Side-chain preferences of a minibinder against a bacterial DUF370 protein

The target is a bacterial DUF370 domain-containing protein, and the sequence used here may represent a single domain of it.

Target sequence: MYLHLGQDTVVRTGDVVGIFDLENSSVSKITKEFLAKSEKGGRVVNVSYELPKSFVICVEGQKSTVYITQISSTTLKKRAGFIDGISNV

Starting minibinder, 84 residues: DERNGGLTVVLEVVNGNEFLVVQSPKNLIMFNISAVNSAEFREKFRAIGRKAIKAVRETPDGLKILKATLDDILDTFLEFFEAQ

Modelled complex:
């Protein structure tokens, strides 16, 4: 099962750890630090350079990836379905 | 339910894996705690979940709870990455 993050980017729903809102531009200091360290560590994929609306953390084994996307967290949450990631057995 | 802005926090075991699930209209965390290869960090994530569950019972301010819970999770991820 795949989740489309925009453009040509898809991820496996089983690898998704979280879908996080960015539309509140007053994001916390810890969120800013997380994103900055993730970018410095080479873990960030910018799906689009349009106004970011959400980010998605994926983990596969020891590799983590942070996808920054123009698609809202609400839309991505609906596409992913909370249960699909758990019930994908 | 609309009480805490639609915020749901559960610690749930599915097929032998413990998950921390935090759900609101705008955010989804579905974190497999059992996948964390450190007993210390598994307990840290579990404690975050328990704190959030208790907070949801005690206060109607779901946005505040969500922000605090997200901060705790991300800060713990940062700590976990440094420990590997």
């Amino acid at each position: 099962m795949y989740l489309h993050l925009g453009q040509d980017t898809v991820v496996r729903t089983g690898d998704v750890v979280g879908i996080f809102d960015l539309e509140n531009s007053s994001v916390s200091k810890i969120t800013k630090e997380f994103l900055a360290k993730s970018e410095k560590g080479g873990r960030v994929v910018n799906v689009s350079y349009e106004l970011p609306k959400s980010f998605v953390i994926c983990v596969e084994g020891q590799k983590s990836t942070v996808y920054i996307t123009q698609i809202s967290s609400t839309t991505l949450k609906k596409r992913a379905g909370f249960i699909d990631g758990i019930s994908n057995v | 339910d609309e009480r805490n802005g639609g915020l749901t926090v559960v610690l749930e075991v599915v097929n032998g894996n413990e998950f921390l699930v935090v759900q609101s209209p705008k955010n989804l965390i579905m974190f497999n705690i059992s996948a964390v290869n450190s007993a210390e960090f598994r307990e840290k994530f579990r404690a975050i979940g328990r704190k959030a569950i208790k907070a949801v019972r005690e206060t109607p301010d779901g946005l505040k709870i969500l922000k605090a819970t997200l901060d705790d999770i991300l800060d713990t991820f940062l700590e976990f990455f440094e420990a590997q």

The site combines strands and helices. The target's strands present Val17, Phe20 and Phe55, a helix adds Ile30, Phe34 and Lys37, and the C-terminal region supplies Lys77 and Phe82. The starting binder meets this largely hydrophobic surface mainly through its third strand and second helix. All structures are predicted, and each statement about binding rests on a computed assessment of the modelled interface rather than on measurement. Each variant is made from the running best, initially the starting design, and compared with it.

(1) Lys26Arg ranks about level with the starting design and is not kept. The lysine, in a binder loop, only grazes target Asp21, whereas the arginine rests against target Asn24. The positive charge is conserved, and the added contact brings no evident advantage.

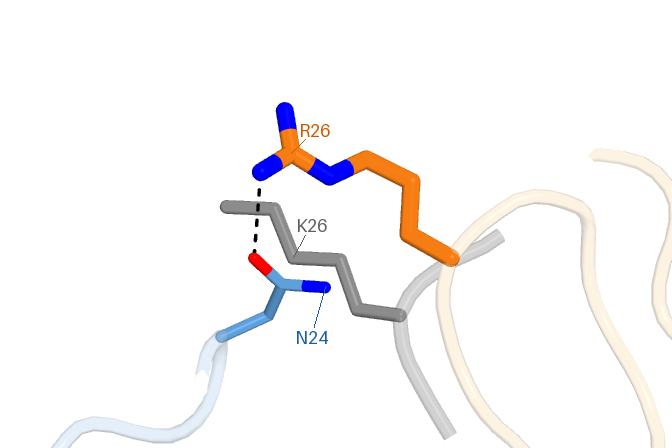
Lys26Arg near target Asn24, with the old binder laid onto the new pose, the old side chain in gray, the new one in orange and target residues in blue. In every panel, a dashed line is a polar contact in that particular model; some don't hold up in repeat predictions, and the text doesn't count them.

(2) Lys26Glu leaves predicted binding essentially unchanged. The glutamate brushes target Asp21 and Asn24, and elsewhere binder Val10 gains contact with target Ile86. Tolerance of a charge reversal suggests that this loop position contributes little electrostatically, and the lysine stays.

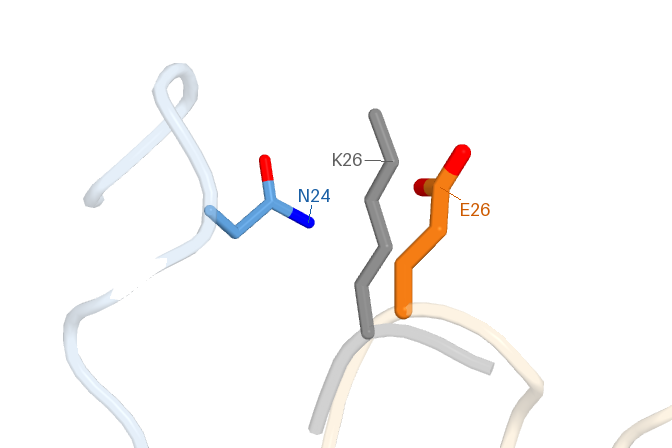
Lys26Glu near target Asn24, with the old binder superimposed on the new pose.

(3) Phe31Val ranks far higher and becomes the running best. In the binder's third strand, the phenylalanine lies against target Val17, while the valine only skims Val17, Gly18 and Phe20. The gains appear elsewhere: binder Leu28 forms a backbone hydrogen bond with target Asp21 and meets Ser73, and binder Leu74 reaches target Phe20, although binder Asp71 loses its hydrogen bond to target Ser28. A plausible inference is that the smaller, β-branched residue suits the strand and lets the two backbones pair where the ring held them apart.

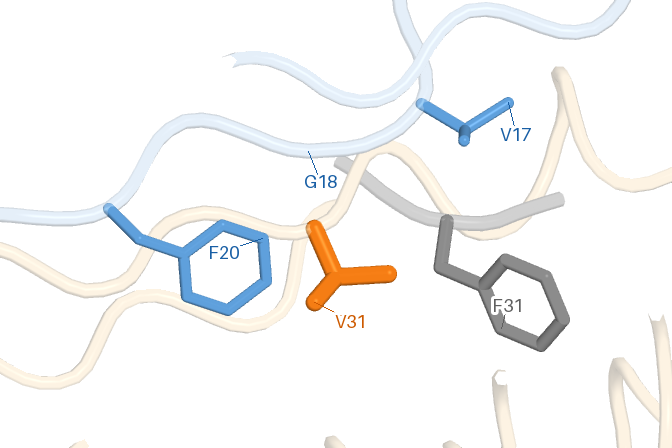
Phe31Val with target Val17, Gly18 and Phe20.

(4) Asn37Pro/Asp71Lys is predicted to boost binding, and both mutations are carried forward. At binder loop position 37, a hydrogen bond to the backbone of target Gly61 gives way to proline packing against Val59. Position 71, in the second helix, touches target Ile30 before and after. Binder Lys67 and Leu70 now also reach that isoleucine, and binder Gln84 bonds to the backbone of target Gln62. Among the losses is contact between binder Phe77 and target Phe34. Proline may stiffen the loop, but neither mutation can be credited separately.

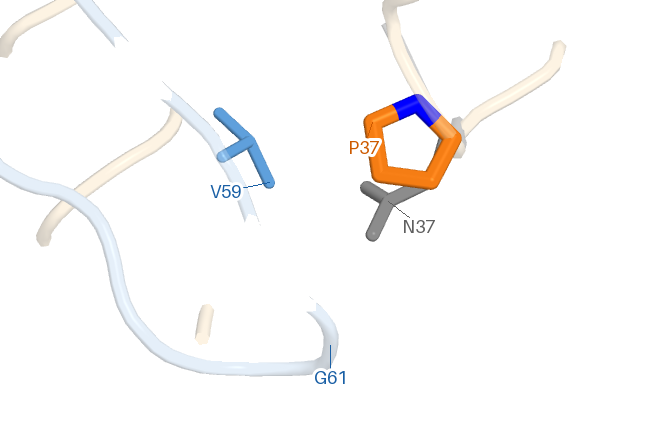
Asn37Pro with target Val59 and Gly61.

(5) With Met30Trp/Asn32Leu, the ranking hardly moves and the running best stands. In the binder's third strand, methionine contacts target Ile19, Lys77, Phe82 and Ile83, whereas tryptophan lies along Val16, Gly18 and Ile19. Both mutated positions keep their backbone hydrogen bonds, to target Ile19 and Val17 respectively, which may explain why such different side chains are accepted.

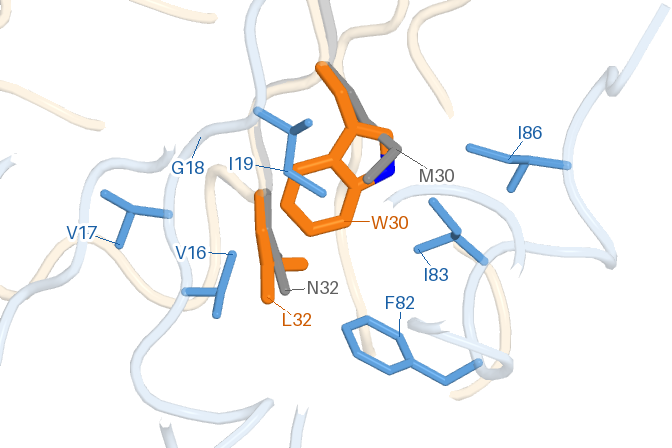
Met30Trp/Asn32Leu with target Val16 to Ile19, Phe82, Ile83 and Ile86.

(6) Met30Ile/Asn32Gln ranks alongside the running best without replacing it. The isoleucine keeps the methionine's partners except target Ile83. The glutamine preserves the strand pairing, leans on target Val17 and adds hydrogen bonds to the backbone of target Thr13 and Val16. These bonds may do little more than replace bonds to water.

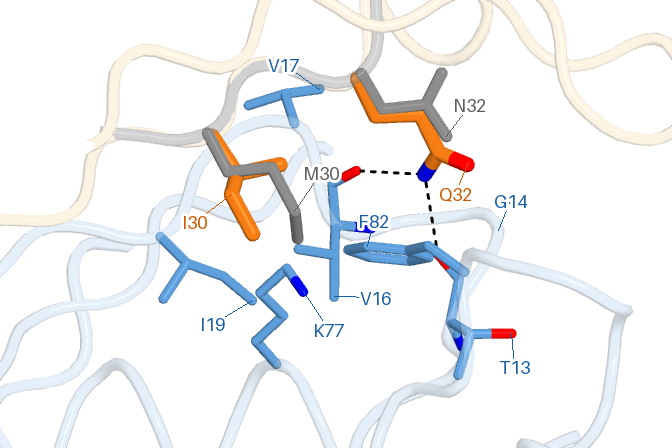
Met30Ile/Asn32Gln with target Thr13, Val16, Val17, Ile19, Lys77 and Phe82.

(7) Leu28Tyr/Lys67Arg makes no appreciable difference to predicted binding and is set aside. Tyrosine in the third strand retains the leucine's contacts with target Asp21, Ser73 and Lys77 and adds Ile19. Arginine in the second helix stays against target Ile30 and bonds to the backbone of Ser26. The contacts do not explain why these additions bring no benefit.

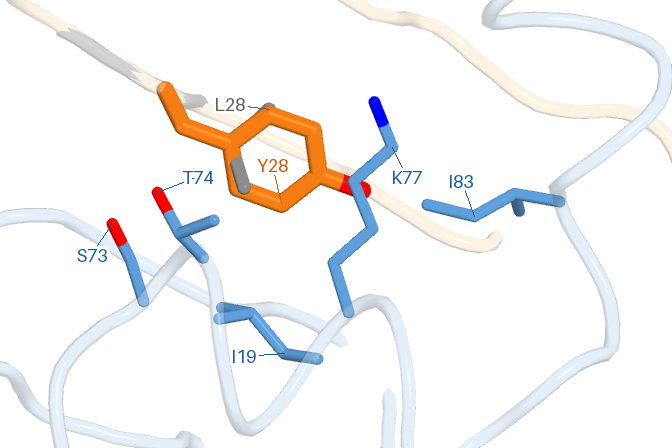
Leu28Tyr with target Ile19, Ser73, Thr74, Lys77 and Ile83.

(8) Leu78Thr ranks about the same as the running best, which is retained. From the binder's second helix, leucine lies against target Phe34 and Lys37, while the shorter threonine scarcely reaches Phe34. This packing appears dispensable, perhaps because binder Leu74 and Phe81 also cover that ring.

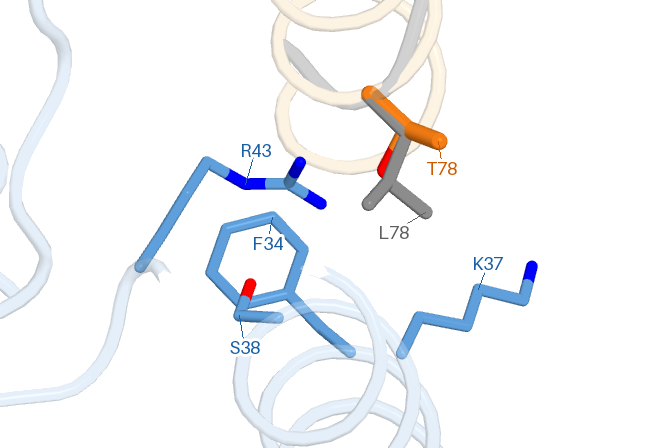
Leu78Thr with target Phe34, Lys37, Ser38 and Arg43.

(9) Val13Thr/Leu78Asp is predicted neither to boost nor to diminish binding, and is not kept. Binder position 13, in the first strand, has no consistent target contact in either form. The aspartate touches target Phe34 and forms a salt bridge with Lys37, while binder Phe81 loses target Val66. The cost of partly desolvating a charge may offset the ion pair.

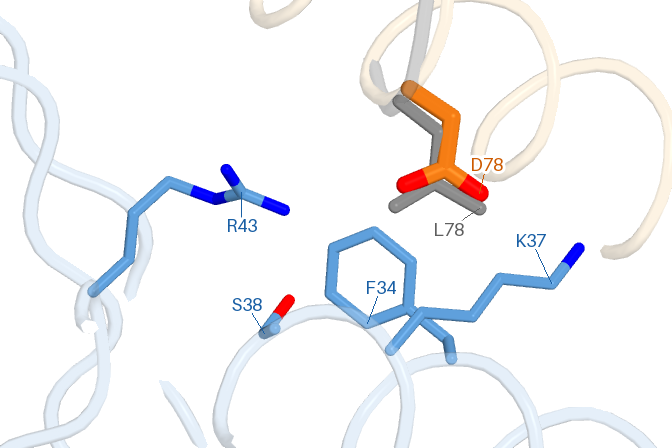
Leu78Asp with target Phe34, Lys37, Ser38 and Arg43.

(10) Met30Phe/Phe80Leu ranks on a par with the running best and does not displace it. The new ring at binder position 30 keeps target Ile19, Lys77 and Phe82 but not Ile83. In the second helix, the leucine gives up the contact that Phe80 makes with target Val59. Binder Phe77 regains target Phe34 and binder Gln84 rearranges its hydrogen bonds, possibly compensating.

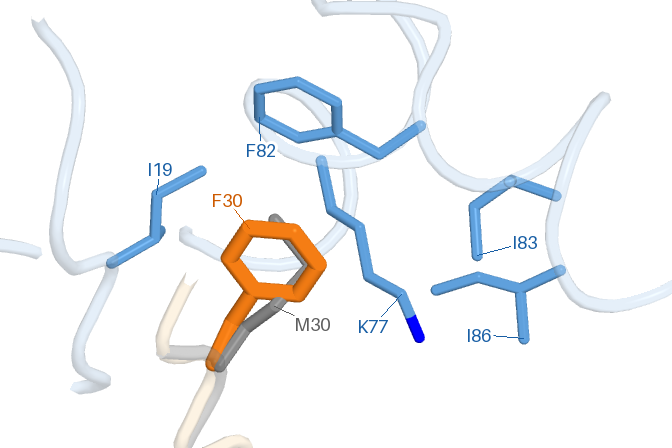
Met30Phe with target Ile19, Lys77, Phe82, Ile83 and Ile86.

(11) For Met30Ile/Leu78Thr, predicted binding is much the same, and neither mutation is adopted. The isoleucine holds the backbone bond to target Ile19 but packs only against Lys77. The threonine loses target Lys37 and merely grazes Phe34, which binder Phe77 now touches. Thinner packing thus seems tolerable at both positions at once.

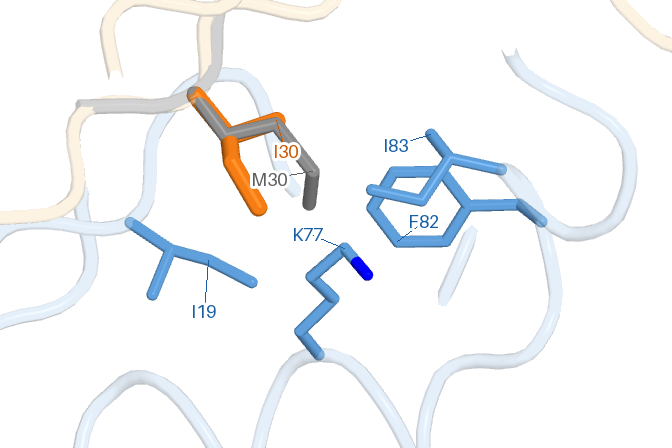
Met30Ile with target Ile19, Lys77, Phe82 and Ile83.

(12) Met30Ile/Phe80Met ranks roughly level, leaving the running best in place. Here the isoleucine keeps target Ile19, Lys77 and Ile83 but loses Phe82. The methionine at binder position 80 replaces packing against target Val59 with glancing contacts to Val59 and Ser64. As in variant 10, binder Gln84 gains hydrogen bonds to target Arg43 and the Ser64 backbone, suggesting that the binder's C-terminus can adjust.

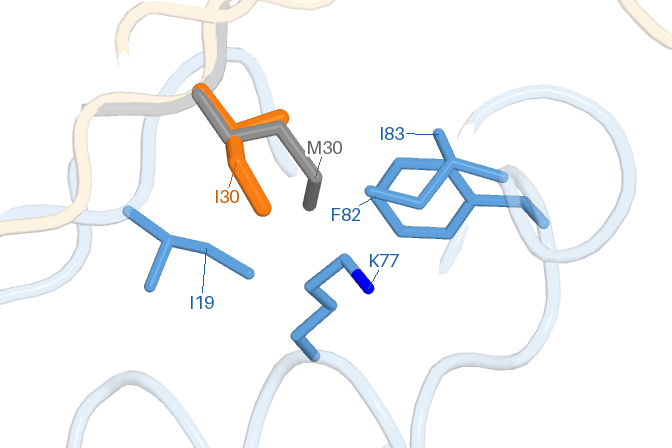
Met30Ile among target Ile19, Lys77, Phe82 and Ile83.

(13) Lys67Gly has little effect on the ranking and is not retained. The lysine in the binder's second helix rests on target Ile30, whereas glycine makes only faint contact with Val27 and Ile30. Although glycine usually destabilizes helices, no penalty is apparent, perhaps because binder Leu70 and Lys71 also engage that isoleucine.

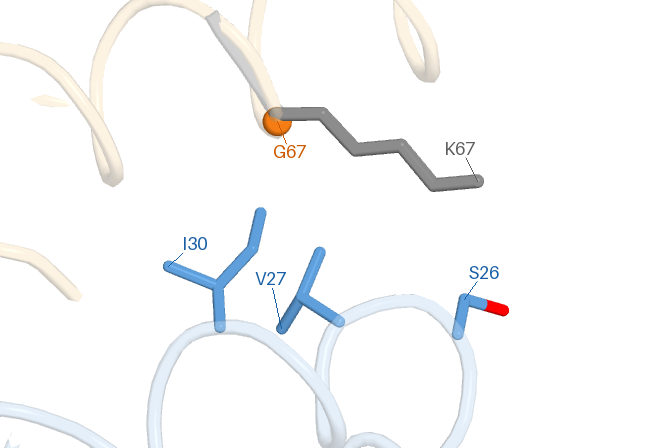
Lys67Gly with target Ser26, Val27 and Ile30.

(14) Lys26Glu/Asn32Arg leaves both predicted binding and the running best as they are. Binder position 26 remains at the fringe of target Asp21 and Asn24. The arginine keeps the strand pairing with target Val17, bonds to the backbone of Thr13, Gly14 and Val16, and lies against Gly14, Val17 and Phe82. As with glutamine, extra contacts from position 32 come without a higher rank.

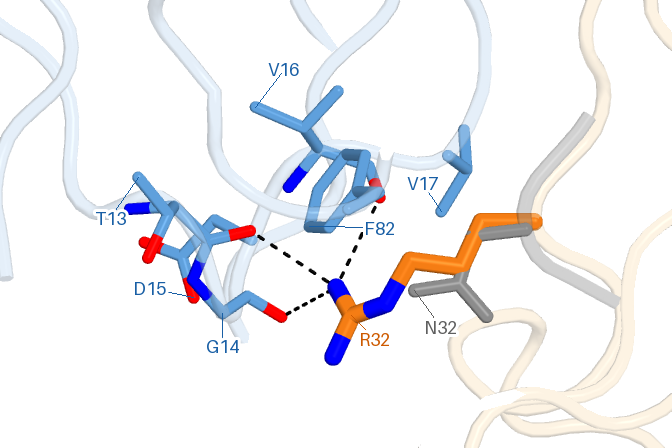
Asn32Arg with target Thr13 to Val17 and Phe82.

(15) Phe19Gln ranks about equally and is not carried forward. In the binder's second strand, phenylalanine meets target Phe82, while glutamine finds no lasting partner. Binder Asn15 gains contact with target Asp84. The aromatic pair appears to be a peripheral part of the interface.

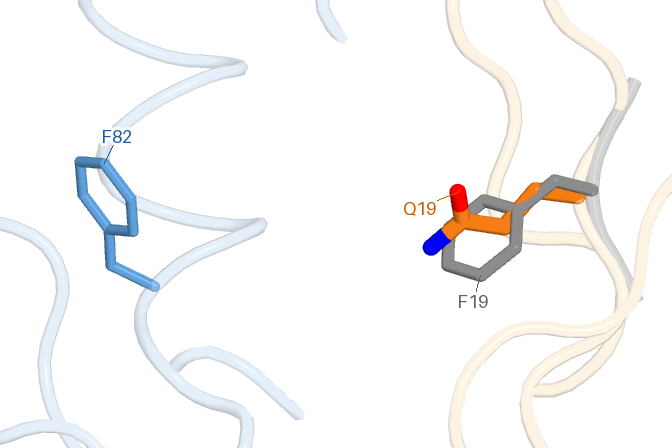
Phe19Gln with target Phe82.

(16) Lys26Arg/Val36Tyr is predicted to diminish binding and is discarded. The arginine forms a salt bridge with target Asp21, and its backbone bonds to Ser73. In another binder loop, valine sits against target Val17, but tyrosine only brushes Val17 and Val59. The pose shifts, and despite new hydrogen bonds around binder position 26, binder Leu28 loses its backbone pairing with target Asp21 and its contact with Ser73. Since Lys26Arg alone is neutral in variant 1, the bulky tyrosine is the likelier cause, though that comparison involves a different background.

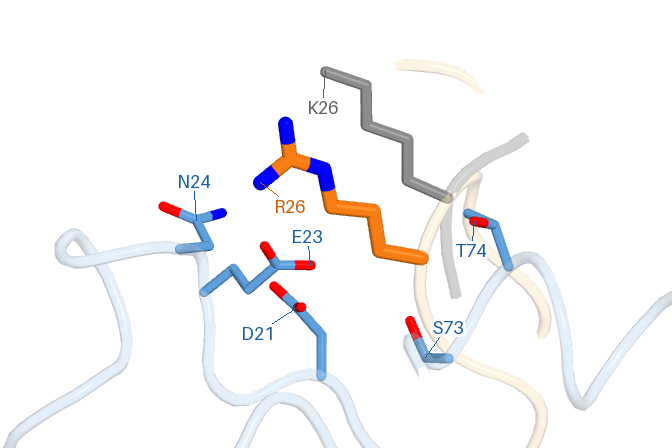
Lys26Arg with target Asp21, Glu23, Asn24, Ser73 and Thr74, with the old binder laid onto the new pose.

(17) Met30Ile/Leu78Gly ranks close to the running best, which stands. The isoleucine keeps the backbone bond and packs against target Ile19 and Lys77, losing Phe82 and Ile83. The glycine gives up target Lys37 and most of the contact with Phe34. Binder Phe77 again meets that ring, which may help make the leucine expendable.

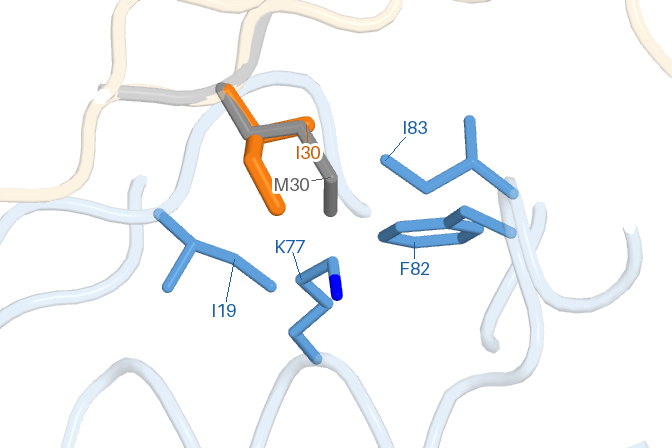
Met30Ile beside target Ile19, Lys77, Phe82 and Ile83.

(18) Phe80Arg/Phe81Trp ranks lower and is not kept. Near the end of the binder's second helix, arginine trades packing against target Val59 for marginal contacts with Val59, Gln62 and Ser64. Tryptophan retains target Phe34, Arg43, Ser64 and Val66 but loses Ile57. It also forms a hydrogen bond to target Ser64, while binder Gln84 loses its own. Added charge and bulk may fit this partly hydrophobic patch poorly, but the two effects are not separated.

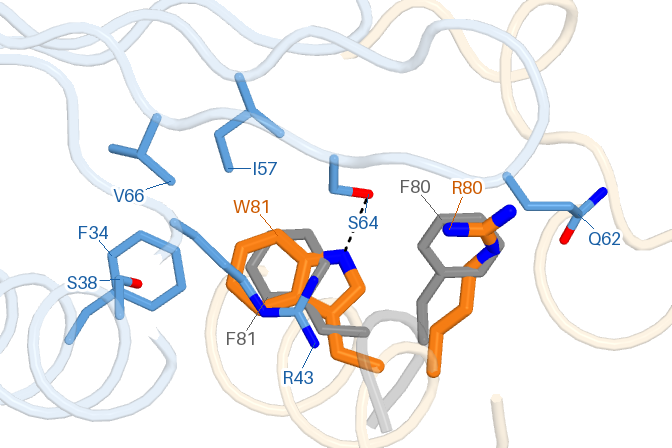
Phe80Arg/Phe81Trp with target Phe34, Arg43, Ile57, Gln62, Ser64 and Val66.

The best design overall is variant 4, which carries Phe31Val/Asn37Pro/Asp71Lys. It ranks far higher than the starting design, and its interface is predicted with confidence.

Final sequence: DERNGGLTVVLEVVNGNEFLVVQSPKNLIMVNISAVPSAEFREKFRAIGRKAIKAVRETPDGLKILKATLKDILDTFLEFFEAQ

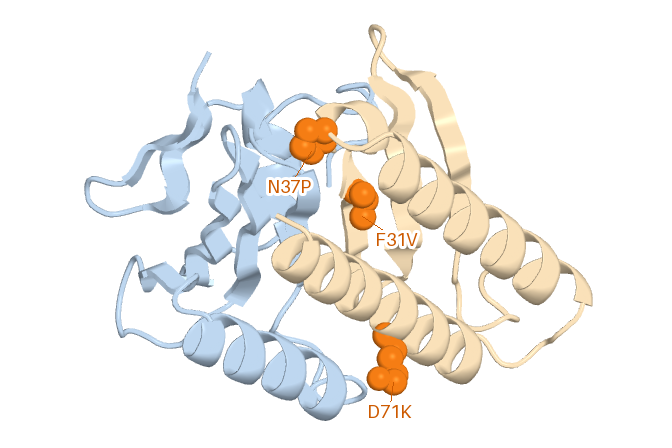
The final complex, with the target in pale blue, the binder in pale orange and the side chains of Phe31Val/Asn37Pro/Asp71Lys as orange spheres.

Against this target, the predictions favor a paired strand beside a hydrophobic helix face. Binder positions 28, 30 and 32 make backbone hydrogen bonds to target Asp21, Ile19 and Val17. Position 31 is much better served by compact valine than by phenylalanine, whereas position 30 accepts varied hydrophobic residues and position 32 accepts nonpolar, polar or positively charged ones. Proline at 37 and lysine at 71 are favored as a pair. On the helix, binder Leu70, Ile73, Leu74, Phe77 and Phe81 cover the surface around target Phe20, Phe34, Phe55 and Ile57, although their importance is inferred from contacts and none is mutated alone.

Binder positions 19, 26, 67 and 78 tolerate substitution, and extra hydrogen bonds or salt bridges at the margins come with no predicted gain. The predictions argue against phenylalanine at 31 and, less certainly because the mutations come in pairs, against a bulky replacement for Val36 or added charge and bulk at 80 and 81. Preserving the strand pairing appears to matter more than adding side-chain contacts.